How can a small protein grip a site that offers hydrogen-bonding strand backbone, greasy helix faces and scattered charges all at once? It must pay for the water it displaces, matching polar groups with partners and nonpolar surfaces with shapes that fit. Here a 63-residue minibinder faces that task on a KANL3/Tex30 alpha/beta hydrolase-like domain-containing protein from Actinomycetota. Nothing is tested at the bench: all structures and effects on binding are computed.

Target sequence: MATVRASAADLAARLEVDTDRILVGGRSMGGRMCSMAVADGLRVGGLVLVSYPLHPPGRPERLRTEHFRELDVPCLFVTGRRDAFATPAELEREVAAIPGPVTVQIIDGDHSLRRHDDEVADLVVRWLASAFEVVGA

Starting binder: MVKYILENLPKGSILLVVKKKGDEVFKFLPEPKKGRYYIEAANEEELLEKLKEKLVKLFKKLR

A model of the two together, with the target as the first chain:
Amino acid sequence: MATVRASAADLAARLEVDTDRILVGGRSMGGRMCSMAVADGLRVGGLVLVSYPLHPPGRPERLRTEHFRELDVPCLFVTGRRDAFATPAELEREVAAIPGPVTVQIIDGDHSLRRHDDEVADLVVRWLASAFEVVGA
Amino acid sequence: MVKYILENLPKGSILLVVKKKGDEVFKFLPEPKKGRYYIEAANEEELLEKLKEKLVKLFKKLR
């Protein structure tokens, strides 16, 4: 979490913008660390969470979502249908606690999303265009 | 428009930057000093296209 906050602050300072103009996120545990930093007060414009690990495989009761109620920012989740760390039903249930607007994209893959990199990238870019009005009309 | 910067953080984090459009061509930090992902684009459409290409490479690397 400290690395995420420090990197966001450094980038915001270099660009002379507030951190709420910055999106953070990542894959698996990297995404989780970003979401925890946001829940702990890091102001960002939104979160991009690829293959978010809701729980260890085989341990669905060990949820890693206690901080979701603090995520008052736009969130994009991109998760494989066969992800052992998160089923589509589990993800839909858990994101209901998120106060910010949530977009969930389930794609045909596992936790690694191997061979889906183009699809994930496209979903992220499309979300940016729709959620933040990045593309002028 | 919005400017985007993609930075590869340790342990699979992505740092993206969104800045509201202000009539500017996107220009990221000078690359010789930073070792960061930089995206130069003449307009938002070009920026998003280049961002997608960078994200593909990033997600492959994060695996």

Every replacement is in the binder, and the residues it contacts are the target's. Each design is built on and compared with the baseline, the best so far, beginning with the starting binder. Replacements carry forward only when a design becomes the baseline.

## Design 1

Problem: Binder Gly12 and Val18 pair backbones with target Arg27 and Arg21, and Lys34 has no steady partner. The terminal Arg63 hydrogen-bonds to the Ser112 and Leu113 backbone and salt-bridges Asp117. What follows from p.Gly12Gln, p.Val18Met, p.Lys34Gln and p.Arg63Tyr?

Solution: Predicted binding is much weaker, and no reliable pose emerges. Losing arginine's charge and hydrogen bonds is a plausible cause, though any of the four replacements could contribute.

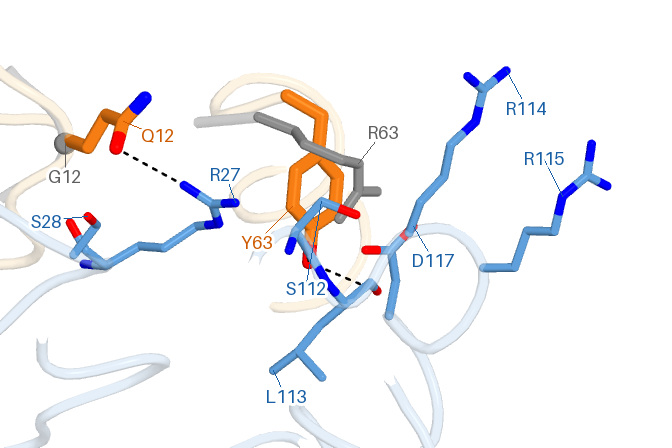
Binder p.Arg63Tyr and p.Gly12Gln near target Arg27, Ser112 and Asp117, with old side chains gray, new ones orange and target residues blue. These views use one predicted model apiece and draw its polar contacts as dashes; the text goes by what most predictions agree on, which may be fewer bonds.

## Design 2

Problem: Binder Gly12 pairs with target Arg27, Val17 rests on Leu11, Leu15 and Ile22, Arg36 salt-bridges Asp10 near Arg14, and Glu44 touches Val134. How do p.Gly12Asp, p.Val17Leu, p.Arg36Glu and p.Glu44Trp fare?

Solution: Predicted binding is about unchanged. Asp12 and Leu17 keep the old contacts, while Trp44 finds no steady partner. Glu36 bridges to target Arg14 and binder Lys33 takes over Asp10, so gains and losses may cancel.

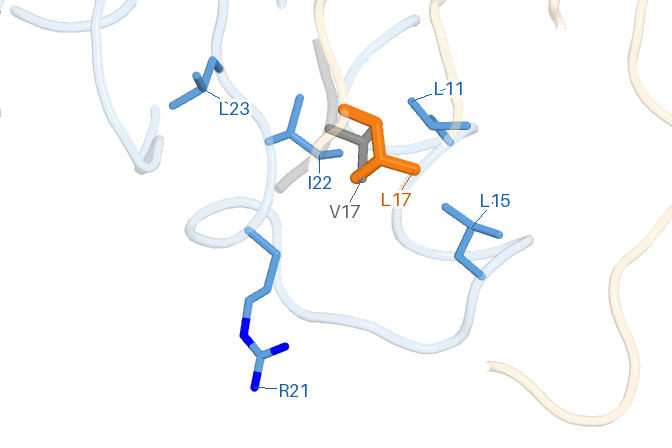
Binder p.Val17Leu beside target Leu11, Leu15 and Ile22.

## Design 3

Problem: Binder Ile5 touches target Leu15, Leu48 touches Val125, and Lys52 and Arg63 salt-bridge Asp122 and Asp117. What do p.Ile5Gln, p.Leu48Phe, p.Lys52Arg and p.Arg63Lys do?

Solution: They give weaker predicted binding, without a dependable pose. Every charge is preserved, so the cause may lie in altered packing or in lysine's more limited hydrogen bonding at 63.

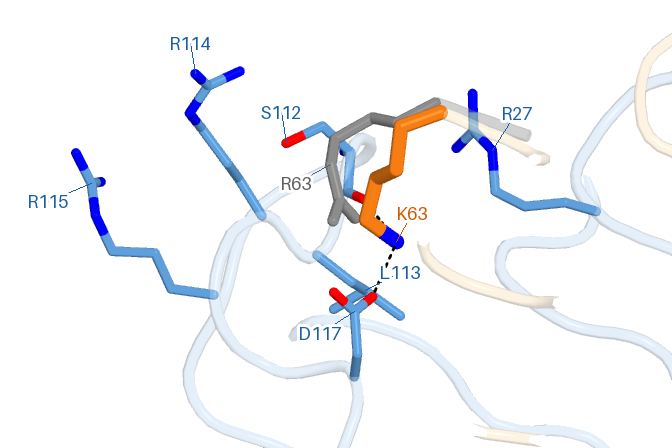
Binder p.Arg63Lys near target Ser112, Leu113 and Asp117.

## Design 4

Problem: Binder Lys11 and Ser13 hydrogen-bond to the backbone of target Gly30, Val18 pairs with Arg21 and touches Leu23, and Leu29 grazes Leu11 and Arg14. What comes of p.Lys11Glu, p.Ser13Ala, p.Val18Leu and p.Leu29Tyr?

Solution: Predicted binding holds roughly level. The binder shifts, leaving Glu11, Ala13 and Leu18 with glancing contacts and Tyr29 with no steady one. The contacts do not explain why losing those hydrogen bonds costs so little.

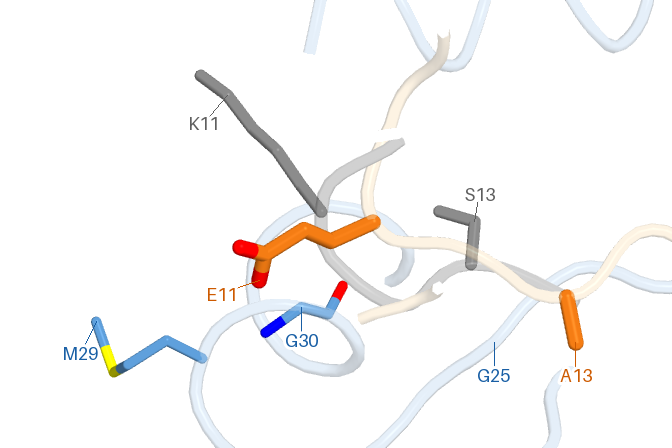
Binder p.Ser13Ala and p.Lys11Glu near target Gly25, Met29 and Gly30, with the old binder laid onto the new pose.

## Design 5

Problem: Binder Val2 brushes target Val134, while Ile14 pairs with and lies against Gly25. Do p.Val2Ile and p.Ile14Val matter?

Solution: Predicted binding hardly moves. Ile2 reaches target Val135, and Val14 keeps the backbone bond but loses the packing, perhaps an even trade.

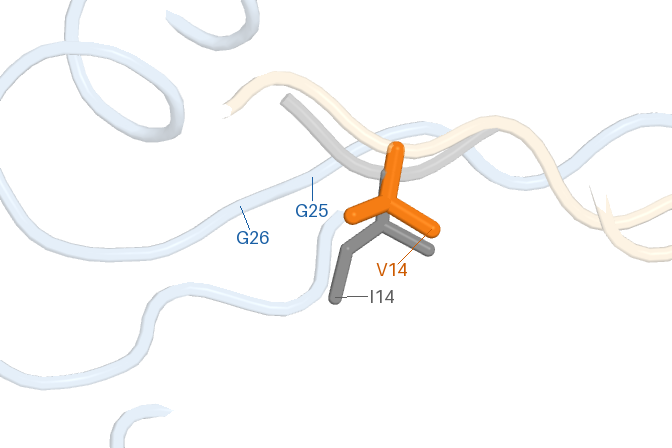
Binder p.Ile14Val beside target Gly25 and Gly26.

## Design 6

Problem: Binder Lys11, in a loop, bonds to target Gly30 and touches Met33; strand residue Val18 meets Arg21 and Leu23. What is the effect of p.Lys11Gly with p.Val18Leu?

Solution: Predicted binding is stronger, and this design becomes the baseline. Leu18 keeps valine's contacts, while Gly11 only skims Gly30. Binder Leu9 gains target Val4, and binder Lys21 gains Gly136 and Ala137. A more flexible loop may let the strand settle, but neither replacement is tested alone.

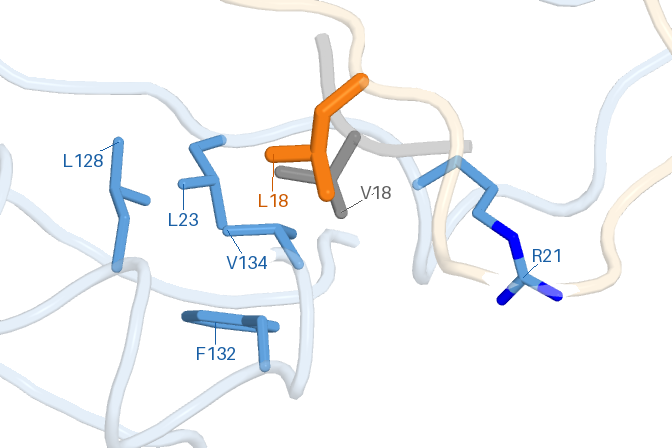
Binder p.Val18Leu among target Arg21, Leu23 and Val134.

## Design 7

Problem: In a binder loop, Val25 has no steady partner and Phe28 grazes target Arg14, Leu15 and Glu16. How does the binder respond to p.Val25Pro and p.Phe28Glu?

Solution: The pair yields stronger predicted binding and a new baseline. Pro25 stays off the target and Glu28 just brushes Arg14 and Leu15, so contacts explain little. Proline may stiffen the loop, and glutamate may suit the nearby positive charge.

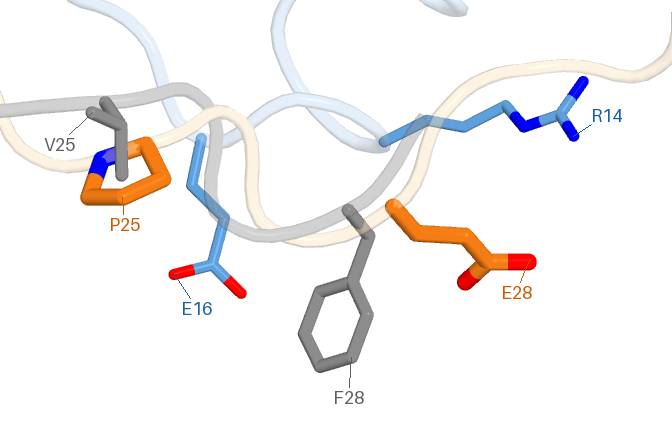
Binder p.Phe28Glu and p.Val25Pro, with target Arg14 and Glu16.

## Design 8

Problem: Binder Tyr4 and Gly11 make only light contact, with target Val134 and Gly30 respectively. What happens with p.Tyr4Asp and p.Gly11Val?

Solution: Predicted binding becomes much weaker, and the pose is uncertain. Aspartate is a poor strand former and branched valine restricts a loop, so either might disturb the binder's own shape.

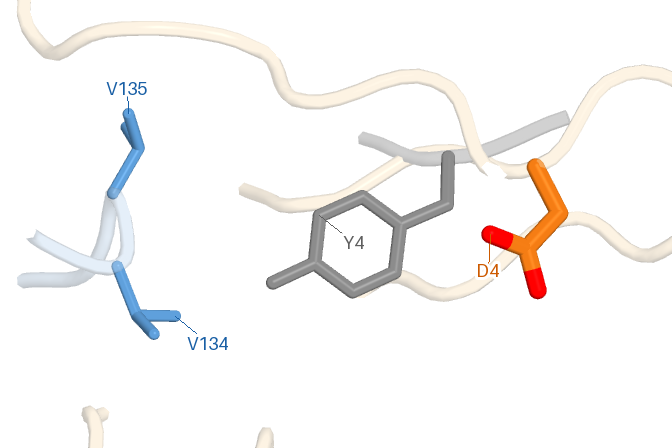
Binder p.Tyr4Asp near target Val134 and Val135.

## Design 9

Problem: Binder Ile14 lies on target Gly25, and helical Val56 rests against Asp117 and Asp118. Where do p.Ile14Tyr and p.Val56Asn lead?

Solution: They lead to far weaker predicted binding. Tyr14 extends to target Gly26 and Val48, while Asn56 keeps only Asp117. Burying tyrosine's hydroxyl could be costly, as could trading valine's packing for a polar side chain that helices disfavor.

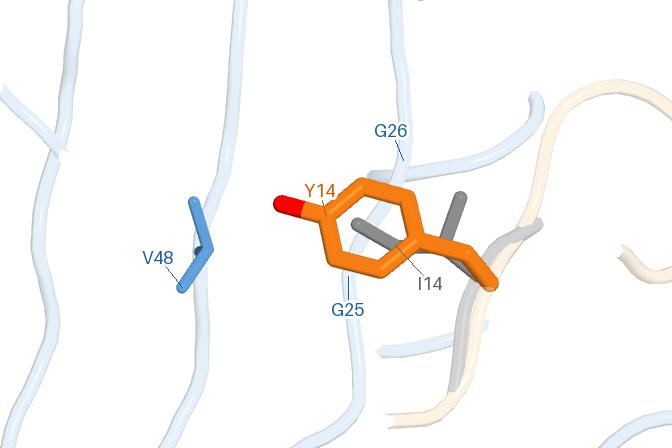
Binder p.Ile14Tyr beside target Gly25, Gly26 and Val48.

## Design 10

Problem: Binder Val17 touches target Leu11 and Leu15. Leu18 pairs with Arg21 and also lies on Leu23 and Val134. What do p.Val17Met and p.Leu18Asp bring?

Solution: Much weaker binding is predicted. Met17 leaves Leu11 and reaches target Val17, Arg21 and Ile22, while Asp18 retains just the backbone bond. A charge in place of leucine's nonpolar cover is the likely penalty.

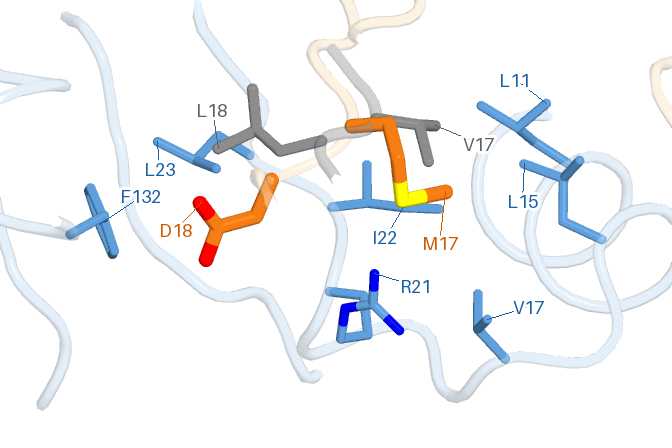
Binder p.Val17Met and p.Leu18Asp among target Leu15, Arg21, Ile22 and Leu23.

## Design 11

Problem: Binder Ser13 hydrogen-bonds to the backbone of target Gly30; Leu16 pairs with Leu23 and touches Leu128. How do p.Ser13Asn and p.Leu16Phe perform?

Solution: Predicted binding is substantially weaker. Asn13 presses on target Val4, Gly30 and Cys34 without serine's hydrogen bond, and Phe16 keeps leucine's partners. Since alanine at 13 is tolerated in design 4, crowding at either position seems likelier than the lost bond alone.

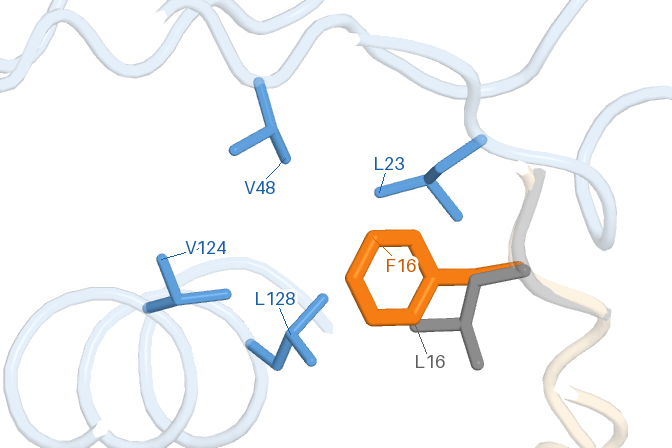
Binder p.Leu16Phe among target Leu23, Val48 and Leu128.

## Design 12

Problem: Binder Phe26 covers target Leu15 and Val17, Lys27 salt-bridges Glu16, Glu28 skims Arg14 and Leu15, and Leu48 touches Val125. What results from p.Phe26Met, p.Lys27Tyr, p.Glu28Asp and p.Leu48Phe?

Solution: The result is far weaker predicted binding. Met26 loses target Val17, Tyr27 forfeits the salt bridge, and Asp28 merely grazes Arg14. Phe48 adds Ala129, but the loop's losses may outweigh that, or the ring may fit poorly.

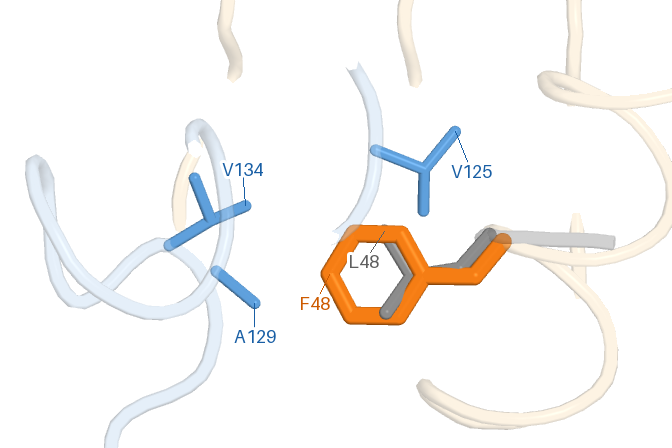
Binder p.Leu48Phe near target Val125, Ala129 and Val134.

## Design 13

Problem: Binder Tyr4 brushes target Val134, and Lys52 lies on Ala121 and salt-bridges Asp122. What changes with p.Tyr4Val and p.Lys52Tyr?

Solution: Predicted binding stays much the same. Val4 still brushes Val134, and Tyr52 spreads over target Asp118, Ala121 and Asp122. The ring's packing may offset the lost salt bridge.

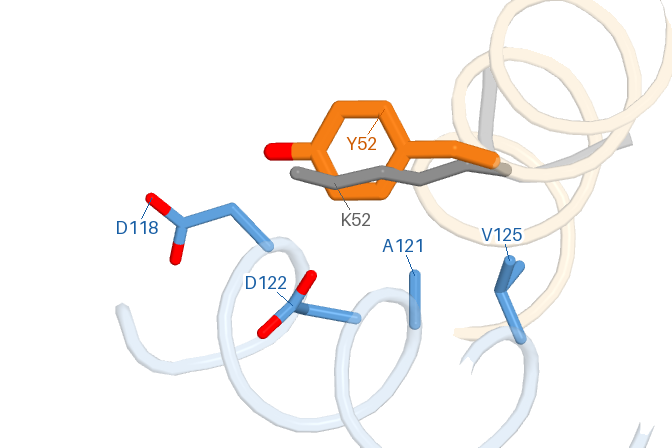
Binder p.Lys52Tyr against target Asp118, Ala121 and Asp122.

## Design 14

Problem: Binder Tyr4 grazes target Val134, Leu16 touches Leu23 and Leu128, Lys60 rests on Asp117, and Arg63 bonds to Ser112 and Asp117. How do p.Tyr4Gln, p.Leu16Trp, p.Lys60Asn and p.Arg63Tyr turn out?

Solution: Predicted binding ends up much weaker. Gln4 loses contact, Asn60 stays on Asp117, and Trp16 trades Leu128 for target Val24 and Val48. Tyr63 makes neither of arginine's bonds. That loss and tryptophan's bulk are both suspects.

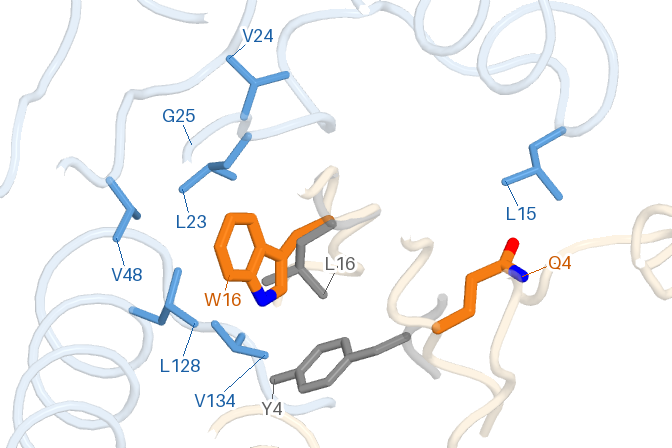
Binder p.Leu16Trp and p.Tyr4Gln, with target Leu23, Val48, Leu128 and Val134.

## Design 15

Problem: Binder Leu15 nestles among target Ser7, Ala8, Leu11, Ile22 and Val24, while Arg63 engages Ser112, Arg114 and Asp117. What do p.Leu15Tyr and p.Arg63Asp produce?

Solution: They make predicted binding far weaker. Tyr15 hydrogen-bonds to the backbone of target Val4 and Ala8 but loses Ile22. Asp63 bridges to Arg27 yet sits near the like-charged Asp117. Repulsion there, or crowding at 15, may outweigh the new bonds.

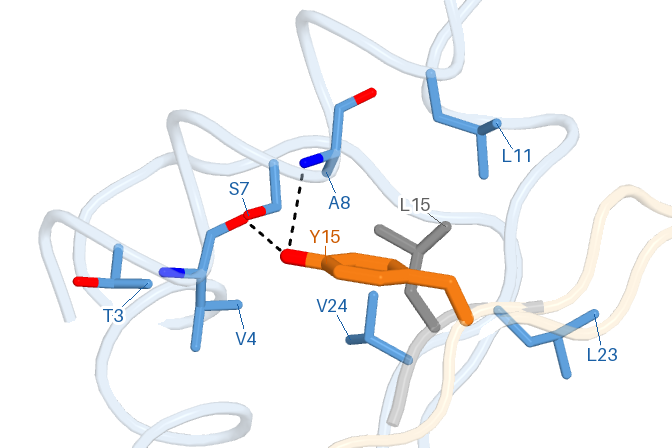
Binder p.Leu15Tyr among target Val4, Ala8, Leu11 and Val24.

## Design 16

Problem: Binder Val17 touches target Leu11 and Leu15, Lys19 skims Val134, Lys20 lies against the like-charged Arg21, and Pro30 touches Leu11. What follows from p.Val17Tyr, p.Lys19Met, p.Lys20Phe and p.Pro30Ser?

Solution: Weaker binding is predicted. Phe20 reaches target Phe132 and Val134, but Met19 and Ser30 lack steady partners, and Tyr17 leaves Leu11 for target Val17 and Arg21. Binder Leu18 loses its backbone bond to Arg21, suggesting that the added bulk pries the strands apart.

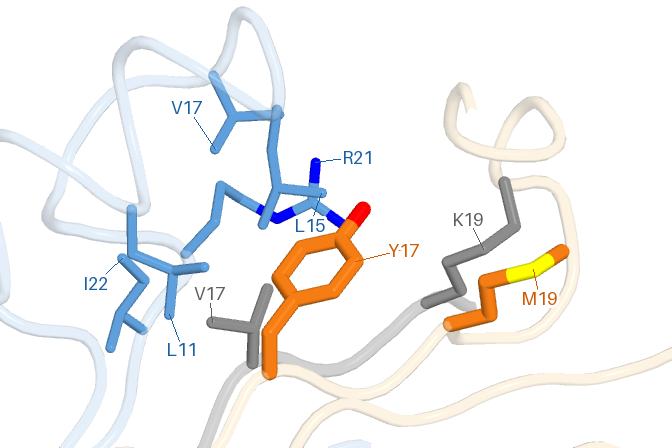
Binder p.Val17Tyr and p.Lys19Met near target Leu11, Leu15 and Arg21.

## Design 17

Problem: Binder Val2 has no steady partner, Ile14 lies on target Gly25, Val17 touches Leu11 and Leu15, and Glu44 meets Val135. How do p.Val2Pro, p.Ile14Phe, p.Val17Ala and p.Glu44Asp fare?

Solution: Predicted binding is stronger, making this the baseline. Pro2 stays clear, Ala17 touches only lightly, and Asp44 keeps Val135. Phe14 covers target Gly25, Gly26 and Val48, and binder Gly12 regains its backbone bond to Arg27. The ring may fill the space over the glycines without design 9's hydroxyl, although other replacements also separate the two designs.

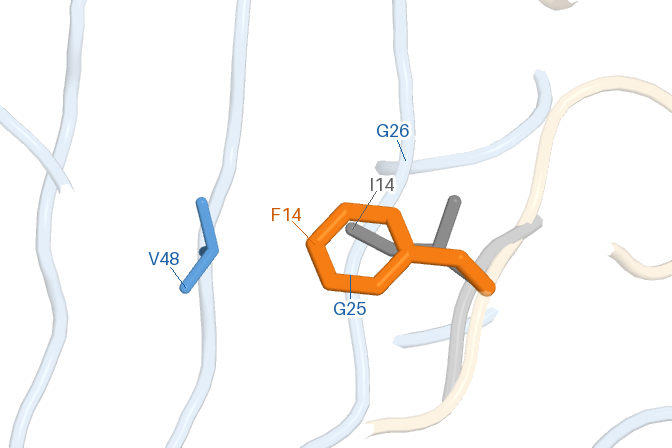
Binder p.Ile14Phe beside target Gly25, Gly26 and Val48.

## Design 18

Problem: Binder Leu15 sits among target Ser7, Ala8, Leu11 and Val24, and Leu18 lies on Arg21, Leu23 and Val134. What is the effect of p.Leu15Lys with p.Leu18Ala?

Solution: Predicted binding is weaker. Lys15 hydrogen-bonds to target Ser7 but gives up Ala8 and Val24. Ala18 keeps its backbone bond and touches Phe132, yet loses leucine's packing. Both probably sacrifice useful nonpolar contact.

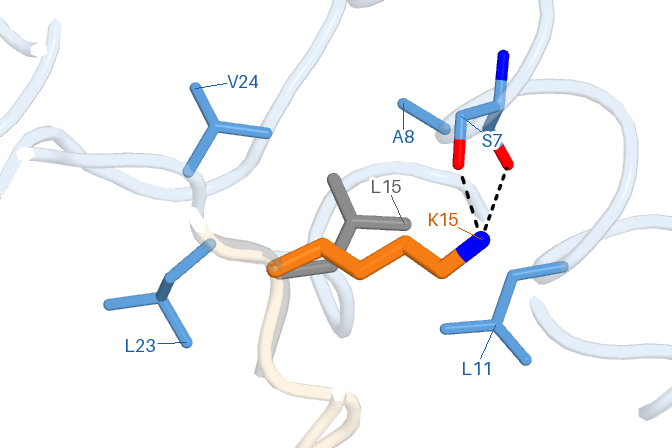
Binder p.Leu15Lys among target Ser7, Ala8, Leu11 and Val24.

## What the target asks of a binder

Design 17 is the best overall, carrying the replacements of designs 6, 7 and 17. Its predicted binding is much stronger than the starting binder's, and its interface is modelled with confidence.

Final binder: MPKYILENLPGGSFLLALKKKGDEPFKELPEPKKGRYYIEAANDEELLEKLKEKLVKLFKKLR

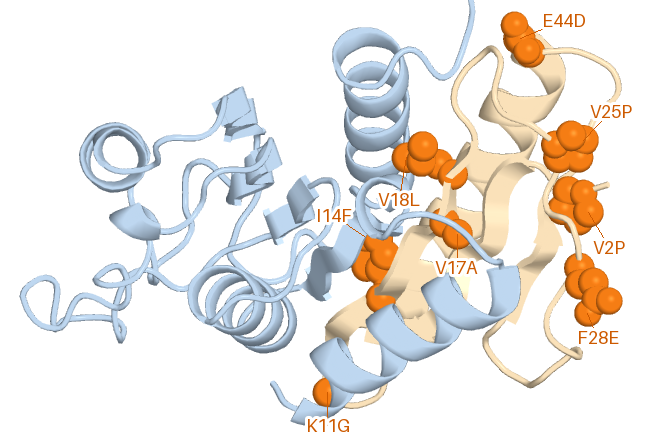
The whole final complex, target pale blue and binder pale orange, with side chains that differ from the start as orange spheres.

The predictions favor a binder strand whose positions 12, 14, 16 and 18 pair backbones with target Arg27, Gly25, Leu23 and Arg21. Its packing side chains are nonpolar: phenylalanine at 14 over the target's glycines, and leucine at 15, 16 and 18. Small residues suit 11, 13 and 17.

On the binder's helix, they favor nonpolar Leu48, Leu51, Leu55, Val56 and Phe59 along the target helix from Asp117 to Val125. Position 52 accepts lysine or tyrosine, and the terminal Arg63 is favored for joining the backbone of target Ser112 and Leu113 to Asp117.

Designs with charges at binder positions 15 or 18, aromatic rings at 15, 16 or 17, or anything but arginine at 63 all have weaker predicted binding. Because every design combines replacements, these are patterns to avoid rather than isolated causes.